User: Which surface of UPF0235 protein OU5_3847 does this 64-residue minibinder cover?

Target: MSYFRWDGDDLILECHLQPAARSDDFCGLHGDRLKIRLTAPPVEGKANAYLMAFLAKAFGVSKSQVSLISGELNRQKRVRICSPKKLPDLPDLLRPPG

Starting binder: PDYLADWTDEEIDDAYENNREQAARFLASETGAGAEALRRWMRRNKREALFLLFRHLAEEEARQ

Computed backbone of the complex, before any changes:
């Protein structure tokens, strides 16, 4: 099972979030999910907002183009990125053909 | 709530290294414990030290 899928031009990510970490970065896979470390404290509103901002920067979009589909209160989060302008170097992540 | 119930030991170790000074300052202010005794306790009780810090941070946020 893959941590991502394309929905037209939008990217859907299945993430595993580690807040309170040393750095903000992509950490490969945690099971079938993309592991993301964030320095934000593990306080629900702040960690989610920080995640949206981190993904927006990484994929070259505005924060309004990133939304949380599910996982508001847990570390397993599903996120939509509308029409990403760039793709970070992540496992198997490529734009769909044609 | 148990903020750390589903965290792996590796995640706990990483978070501890990043947060040990903030946790020590918080716990010293709460308990009055001496710095060396507290540091020893925290190394043996990383999950509890982090839990107490994260609970405190969540309570501070809820008061805003």
């Amino acid at each position: 099972m893959s941590y991502f899928r394309w929905d037209g031009d939008d990217l859907i990510l299945e993430c595993h979030l580690q807040p309170a970490a040393r750095s903000d970065d992509f950490c490969g896979l945690h099971g079938d999910r993309l592991k993301i470390r964030l320095t934000a404290p593990p306080v629900e509103g702040k960690a989610n907002a920080y995640l949206m901002a981190f993904l927006a920067k990484a994929f070259g979009v505005s924060k309004s183009q990133v939304s949380l589909i599910s996982g508001e209160l847990n570390r397993q989060k599903r996120v939509r990125i509308c029409s990403p302008k760039k793709l970070p170097d992540l496992p198997d992540l490529l734009r769909p053909p044609g | 709530p148990d903020y750390l119930a589903d965290w792996t030991d590796e995640e706990i170790d990483d978070a501890y290294e990043n947060n040990r000074e903030q946790a020590a300052r918080f716990l010293a202010s709460e308990t009055g414990a001496g710095a060396e005794a507290l540091r020893r306790w925290m190394r043996r009780n990383k999950r509890e030290a982090l839990f107490l810090l994260f609970r405190h941070l969540a309570e501070e946020e809820a008061r805003q």

Model: Mostly loops: target P19 to R22, the area around P42 and V43, and R75, bordered by strand residues Q18, K35 and R37 and helical K46. The surface mixes positive charges with small nonpolar patches. All structures and binding effects here are computed predictions, not laboratory measurements.

User: With the start as our reference, the best design so far, what do binder swaps D6Y, T8N and A15V do?

Model: Loop residue D6 forms a salt bridge and a backbone hydrogen bond with target R75. Nearby T8 has no steady contact, and A15 in helix 1 grazes target Q18 and A20. Predicted affinity falls, and no reliable pose emerges. Losing D6's charge may contribute, but no swap is isolated.

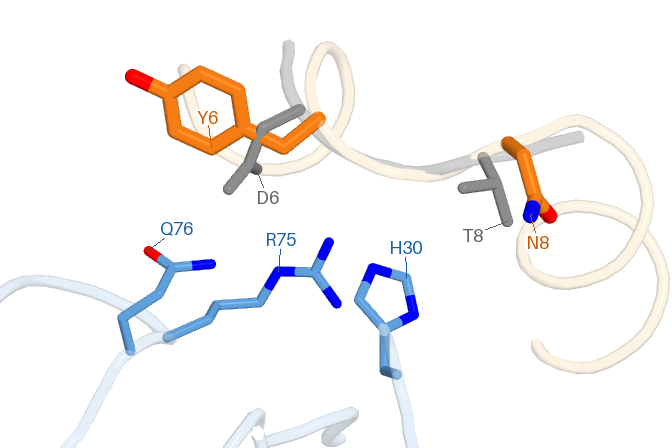
D6Y and T8N are overlaid near target R75 and Q76, with old side chains gray, new ones orange and target residues blue. The close-ups each come from a single predicted structure, whose polar contacts are dashed; the description keeps to bonds found in a majority of the models.

User: What about E11R, N18D and E61S?

Model: In helix 1, E11 pairs with target K35 and R75, and N18 hydrogen-bonds to target A21's backbone. E61 in helix 3 pairs with target K46. The modelled interface deteriorates, leaving the placement uncertain. Arginine among positive charges is one plausible cause.

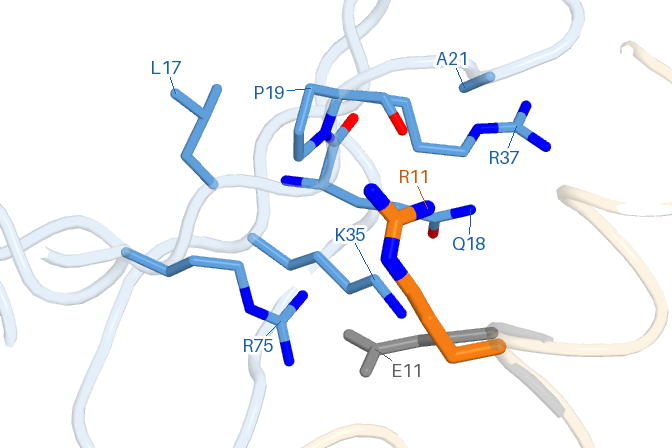
E11R is overlaid near target Q18, K35 and R75.

User: And E11D alone?

Model: Besides its salt bridges, E11 touches target Q18 and hydrogen-bonds to target H16. The swap is predicted to be harmful, with no dependable pose. Aspartate keeps the charge but is a carbon shorter, so reach probably matters.

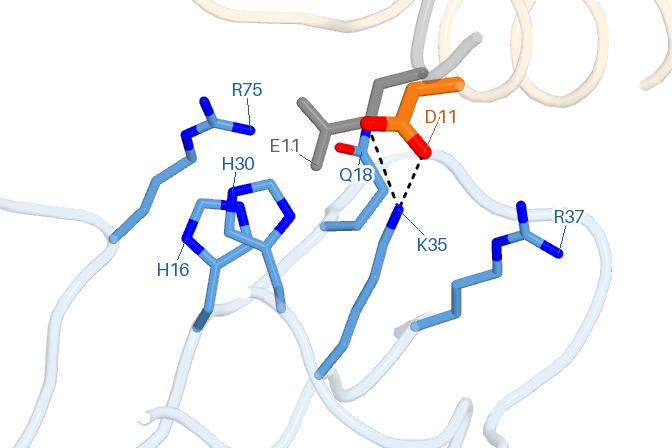
E11D appears with target H16, Q18, K35 and R75.

User: What does W7Y do?

Model: W7, in the binder's opening loop, rests against target Q18, P19 and R75. Predicted affinity rises sharply, and this design becomes the reference. Y7 still leans on R75 and hydrogen-bonds to P19's backbone. Binder F54 and L57 gain contact with target P41, and A58 with target V43, though D6's salt bridge and E11's bond to H16 disappear. The smaller, hydroxyl-bearing ring may let the whole binder seat better.

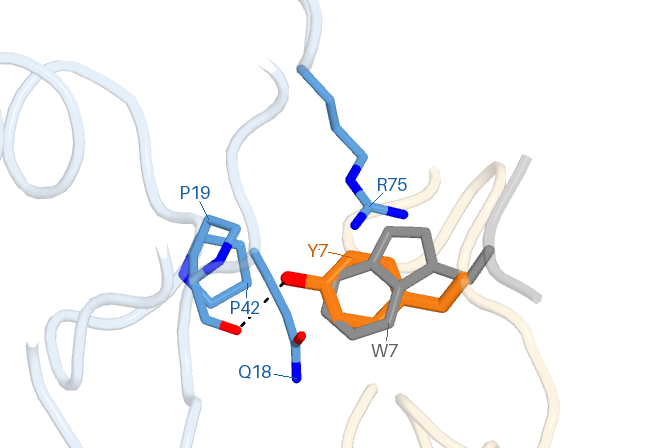
W7Y is shown beside target Q18, P19 and R75.

User: How do A5S, D6Y and E61D fare?

Model: Loop residue A5 brushes target R75, D6 has its backbone bond there, and E61 lies against target K46. The trio is predicted to destabilize the complex greatly. Without a trustworthy pose, the cause stays unresolved.

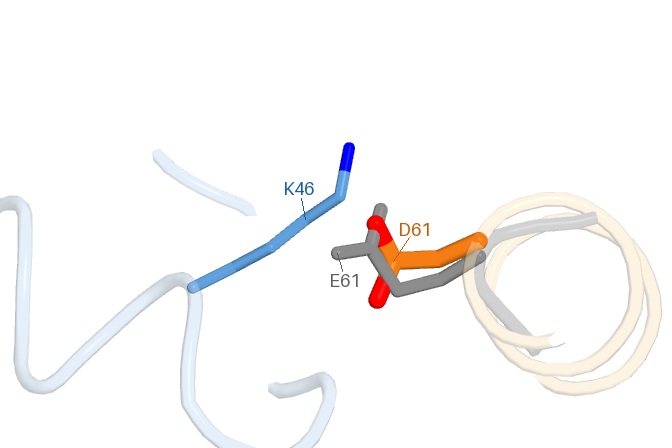
E61D is overlaid beside target K46.

User: What happens with F54V?

Model: F54, in helix 3, covers target A20, P41 and P42. Predicted affinity falls steeply, and the binder has no clear placement. Aromatic rings stack well on prolines, and valine is probably too small to span this patch.

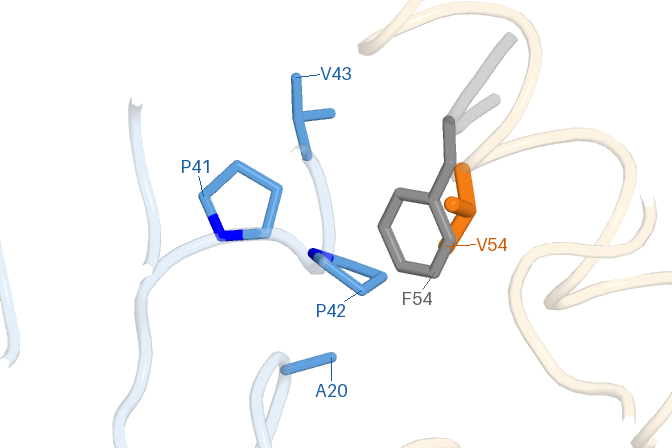
F54V appears with target A20, P41 and P42.

User: And E17Q, F54Y and L57V together?

Model: E17 in helix 1 touches target R22, F54 covers that same patch, and L57 in helix 3 meets target P41. The modelled interface deteriorates. Q17 and binder D14 let go of R22, and Y54 loses target A20, although V57 adds target V43 and K46, and binder Y3 reaches V43. The losses plausibly outweigh the gains.

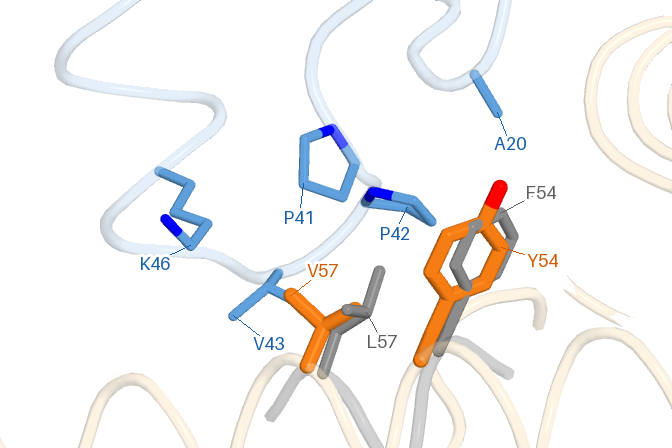
F54Y and L57V are shown with target A20, P41, P42, V43 and K46.

User: What about D6N, N18D and F54I?

Model: D6 bonds to target R75, N18 to the backbone of target A20 and A21, and F54 sits on the prolines. The set is predicted to be very harmful, giving no reliable pose. Losing the ring may explain it, as with F54V, but the other swaps could contribute.

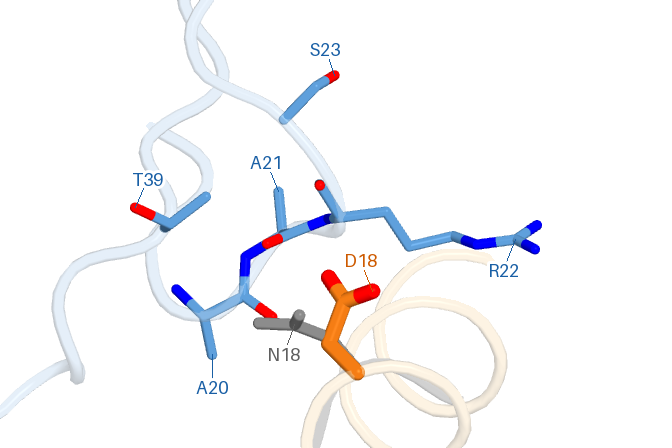
N18D is overlaid near target A20, A21 and R22.

User: What do L57F and A58W do?

Model: These helix 3 neighbours touch target P41 and V43, respectively. The modelled interface deteriorates badly, with no settled arrangement. Two bulkier side chains may overcrowd this loop.

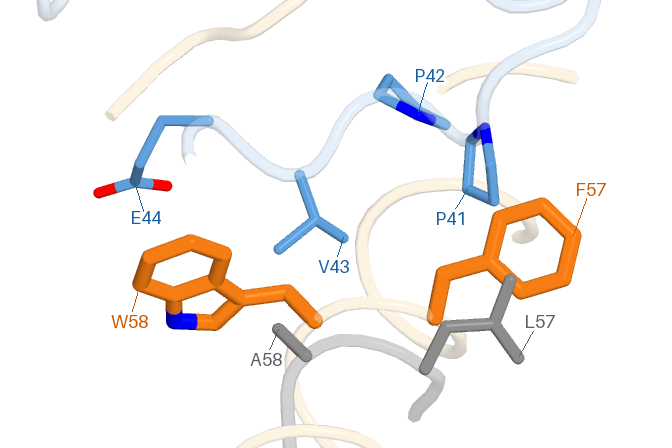
L57F and A58W appear beside target P41 to E44.

User: And E11P?

Model: E11 still bridges target K35 and R75 and touches Q18. Predicted affinity falls a long way, and the pose is uncertain. Proline removes the charge and may also distort helix 1.

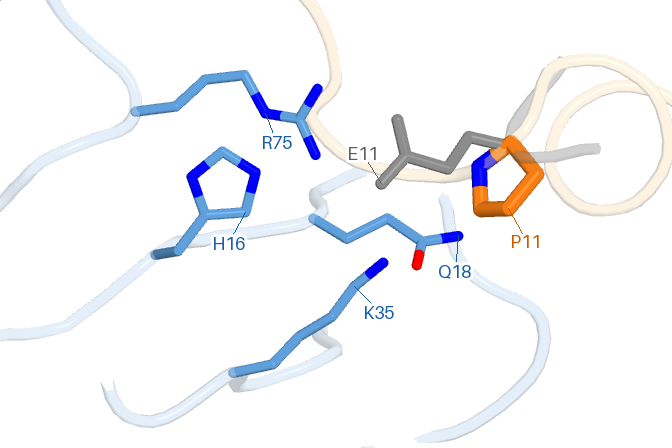
E11P is overlaid near target Q18, K35 and R75.

User: How about D14L with E61V?

Model: D14, in helix 1, hydrogen-bonds to target Q18 and engages both the backbone and charge of target R22, while E61 touches target K46. The pair is predicted to destabilize the complex severely, leaving no credible pose. Leucine cannot make D14's polar bonds, a likely but unisolated cause.

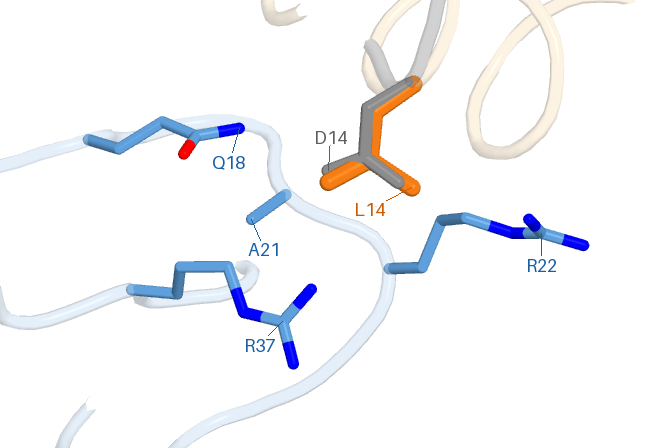
D14L is overlaid among target Q18, R22 and R37.

User: What does E61R do?

Model: It reverses the charge lying against target K46. The swap is predicted to be harmless, with no clear gain, so the reference stays. R61 touches target G45 and K46 and hydrogen-bonds to target E44's backbone. An acid seems unnecessary here, perhaps because another long side chain packs similarly.

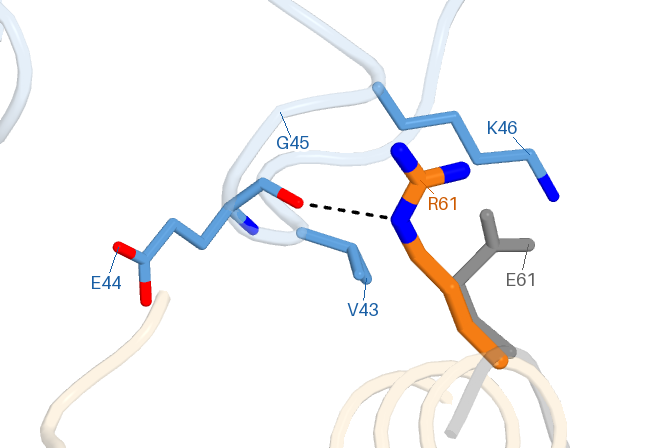
E61R is shown with target E44, G45 and K46.

User: And Y7Q with A58L?

Model: Y7 links target P19 and R75, and A58 meets target V43. Predicted affinity falls heavily, with no dependable placement. Either the missing ring or crowding by leucine could be responsible.

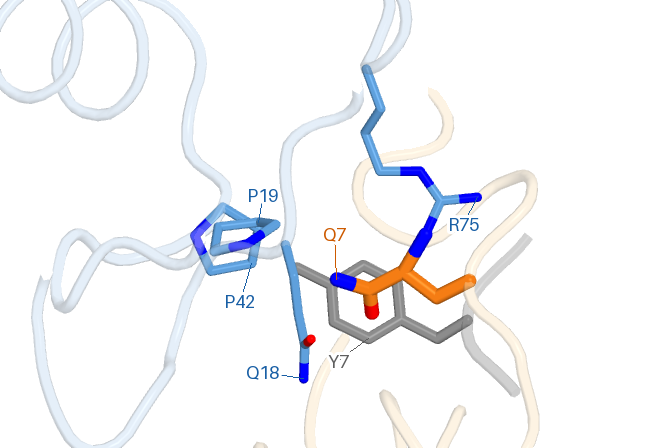
Y7Q appears near target P19 and R75.

User: What about E11K, F54W and E61D?

Model: E11 pairs with target K35 and R75, F54 covers the proline patch, and E61 touches target K46. The modelled interface deteriorates greatly, and no pose is convincing. Repulsion of lysine would fit the other E11 swaps, though tryptophan's bulk or aspartate's shortness may also count.

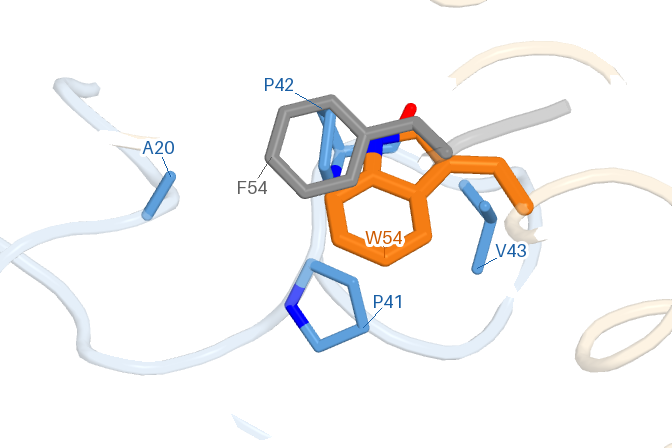
F54W is shown beside target A20, P41 and P42.

User: How does A5Y fare?

Model: A5 only skims target R75. The swap is predicted to be harmful. Y5 finds no lasting contact, binder Y3 picks up target P19, R75 and K77, and L57 loses target P41. The opening loop may rearrange at the expense of helix 3.

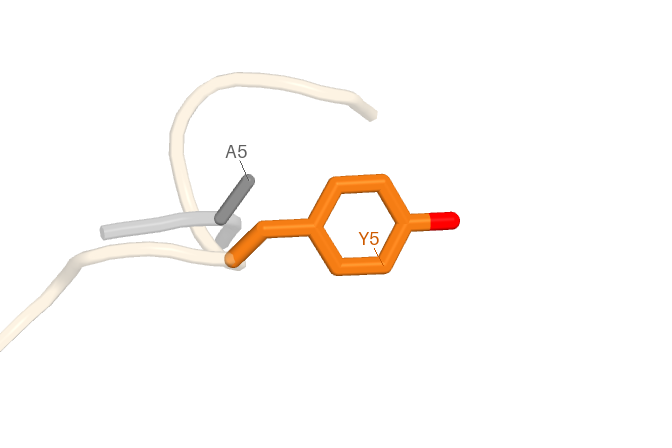
A5Y is shown with no target residue close enough to draw.

User: And D14E with L57V?

Model: D14 holds target Q18 and R22, and L57 touches target P41. The pair is predicted to stabilize the complex, and both swaps join the reference. E14 keeps the hydrogen bonds, touches target A21 and forms its salt bridge with target R37 instead of R22. V57 adds target V43 and K46, and binder Y3 reaches V43, while binder N18 and N19 lose bonds to target A20. A longer acid and broader packing could both help, but neither swap is tested alone.

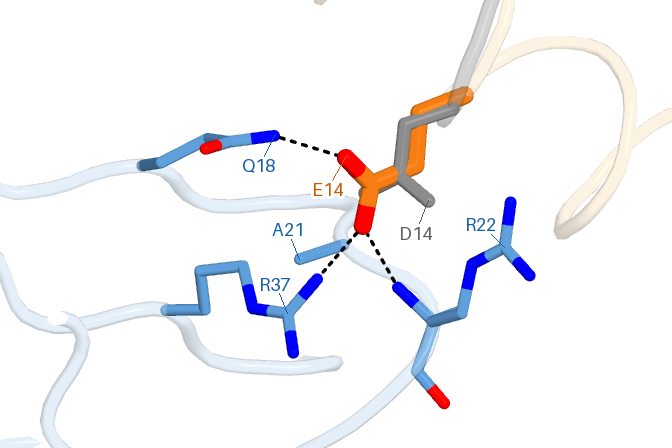
D14E appears among target Q18, A21, R22 and R37.

User: What do D9P, Y16F and R20Q do?

Model: All lie in helix 1, without steady target contact. Predicted affinity rises, and all three carry into the reference. The new residues make no steady contact either, so contacts do not explain the gain. Proline near the helix's start might steady the fold.

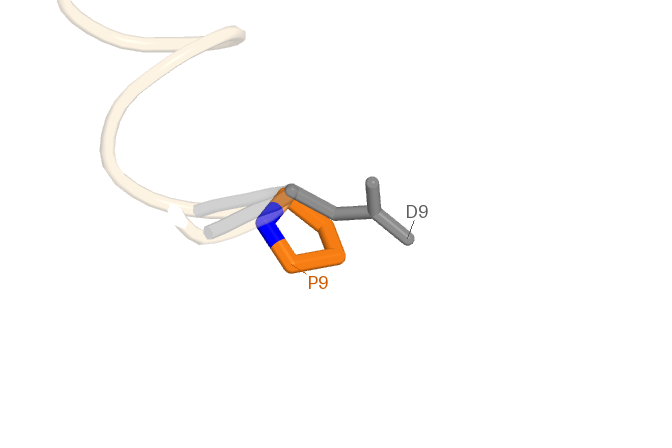
D9P is shown with no target residue within drawing range.

User: What about Y3R?

Model: Y3, in the opening loop, lies against target P42 and V43. The modelled interface deteriorates sharply. R3 hydrogen-bonds to P42's backbone but loses the packing, suggesting that a ring suits this nonpolar spot better.

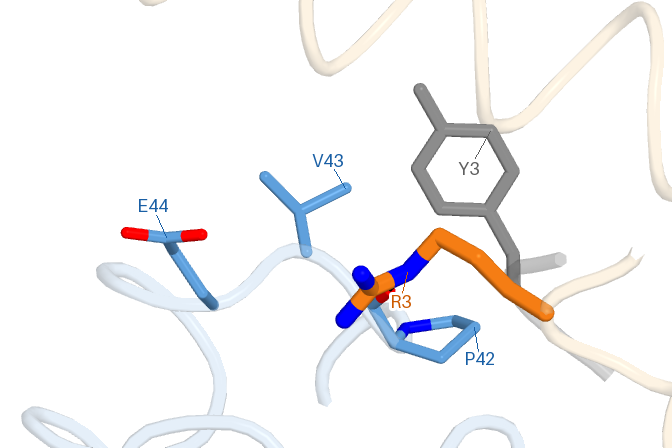
Y3R appears beside target P42, V43 and E44.

User: Which design comes out best, and what does this target want?

Model: The best carries W7Y, D9P, D14E, Y16F, R20Q and L57V, with a confidently modelled interface and predicted affinity far above the start.

Its sequence: PDYLADYTPEEIDEAFENNQEQAARFLASETGAGAEALRRWMRRNKREALFLLFRHVAEEEARQ

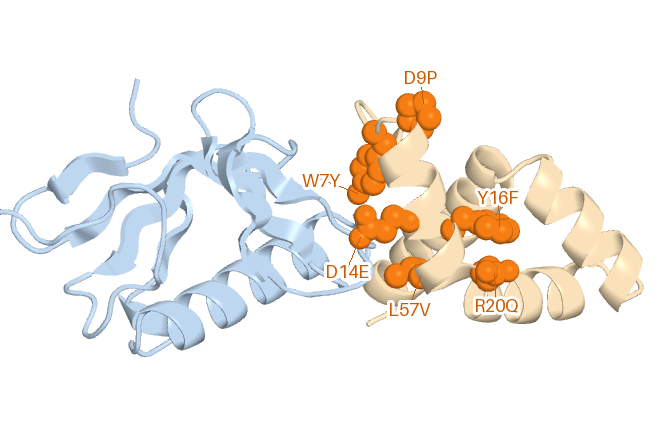
The whole complex shows the target in pale blue, the binder in pale orange and the changed side chains as orange spheres.

The predictions favor long acidic side chains on binder helix 1: E11 for target K35 and R75, E14 for target Q18 and R37, and E17 for target R22. They also favor hydrogen bonds to exposed target backbone, from binder Y7 to P19 and from binder N18 to A21.

Over target P41 to V43, they favor aromatic Y3 and F54 beside compact V57 and A58. Binder position 61 accepts either glutamate or arginine. The predictions argue against shortening E11 or removing its charge, losing the rings at 3 or 54, and placing tyrosine at 5. Enlarging 57 and 58 together is also disfavored, as is a nonpolar residue at 14, though that evidence comes only from a combined swap.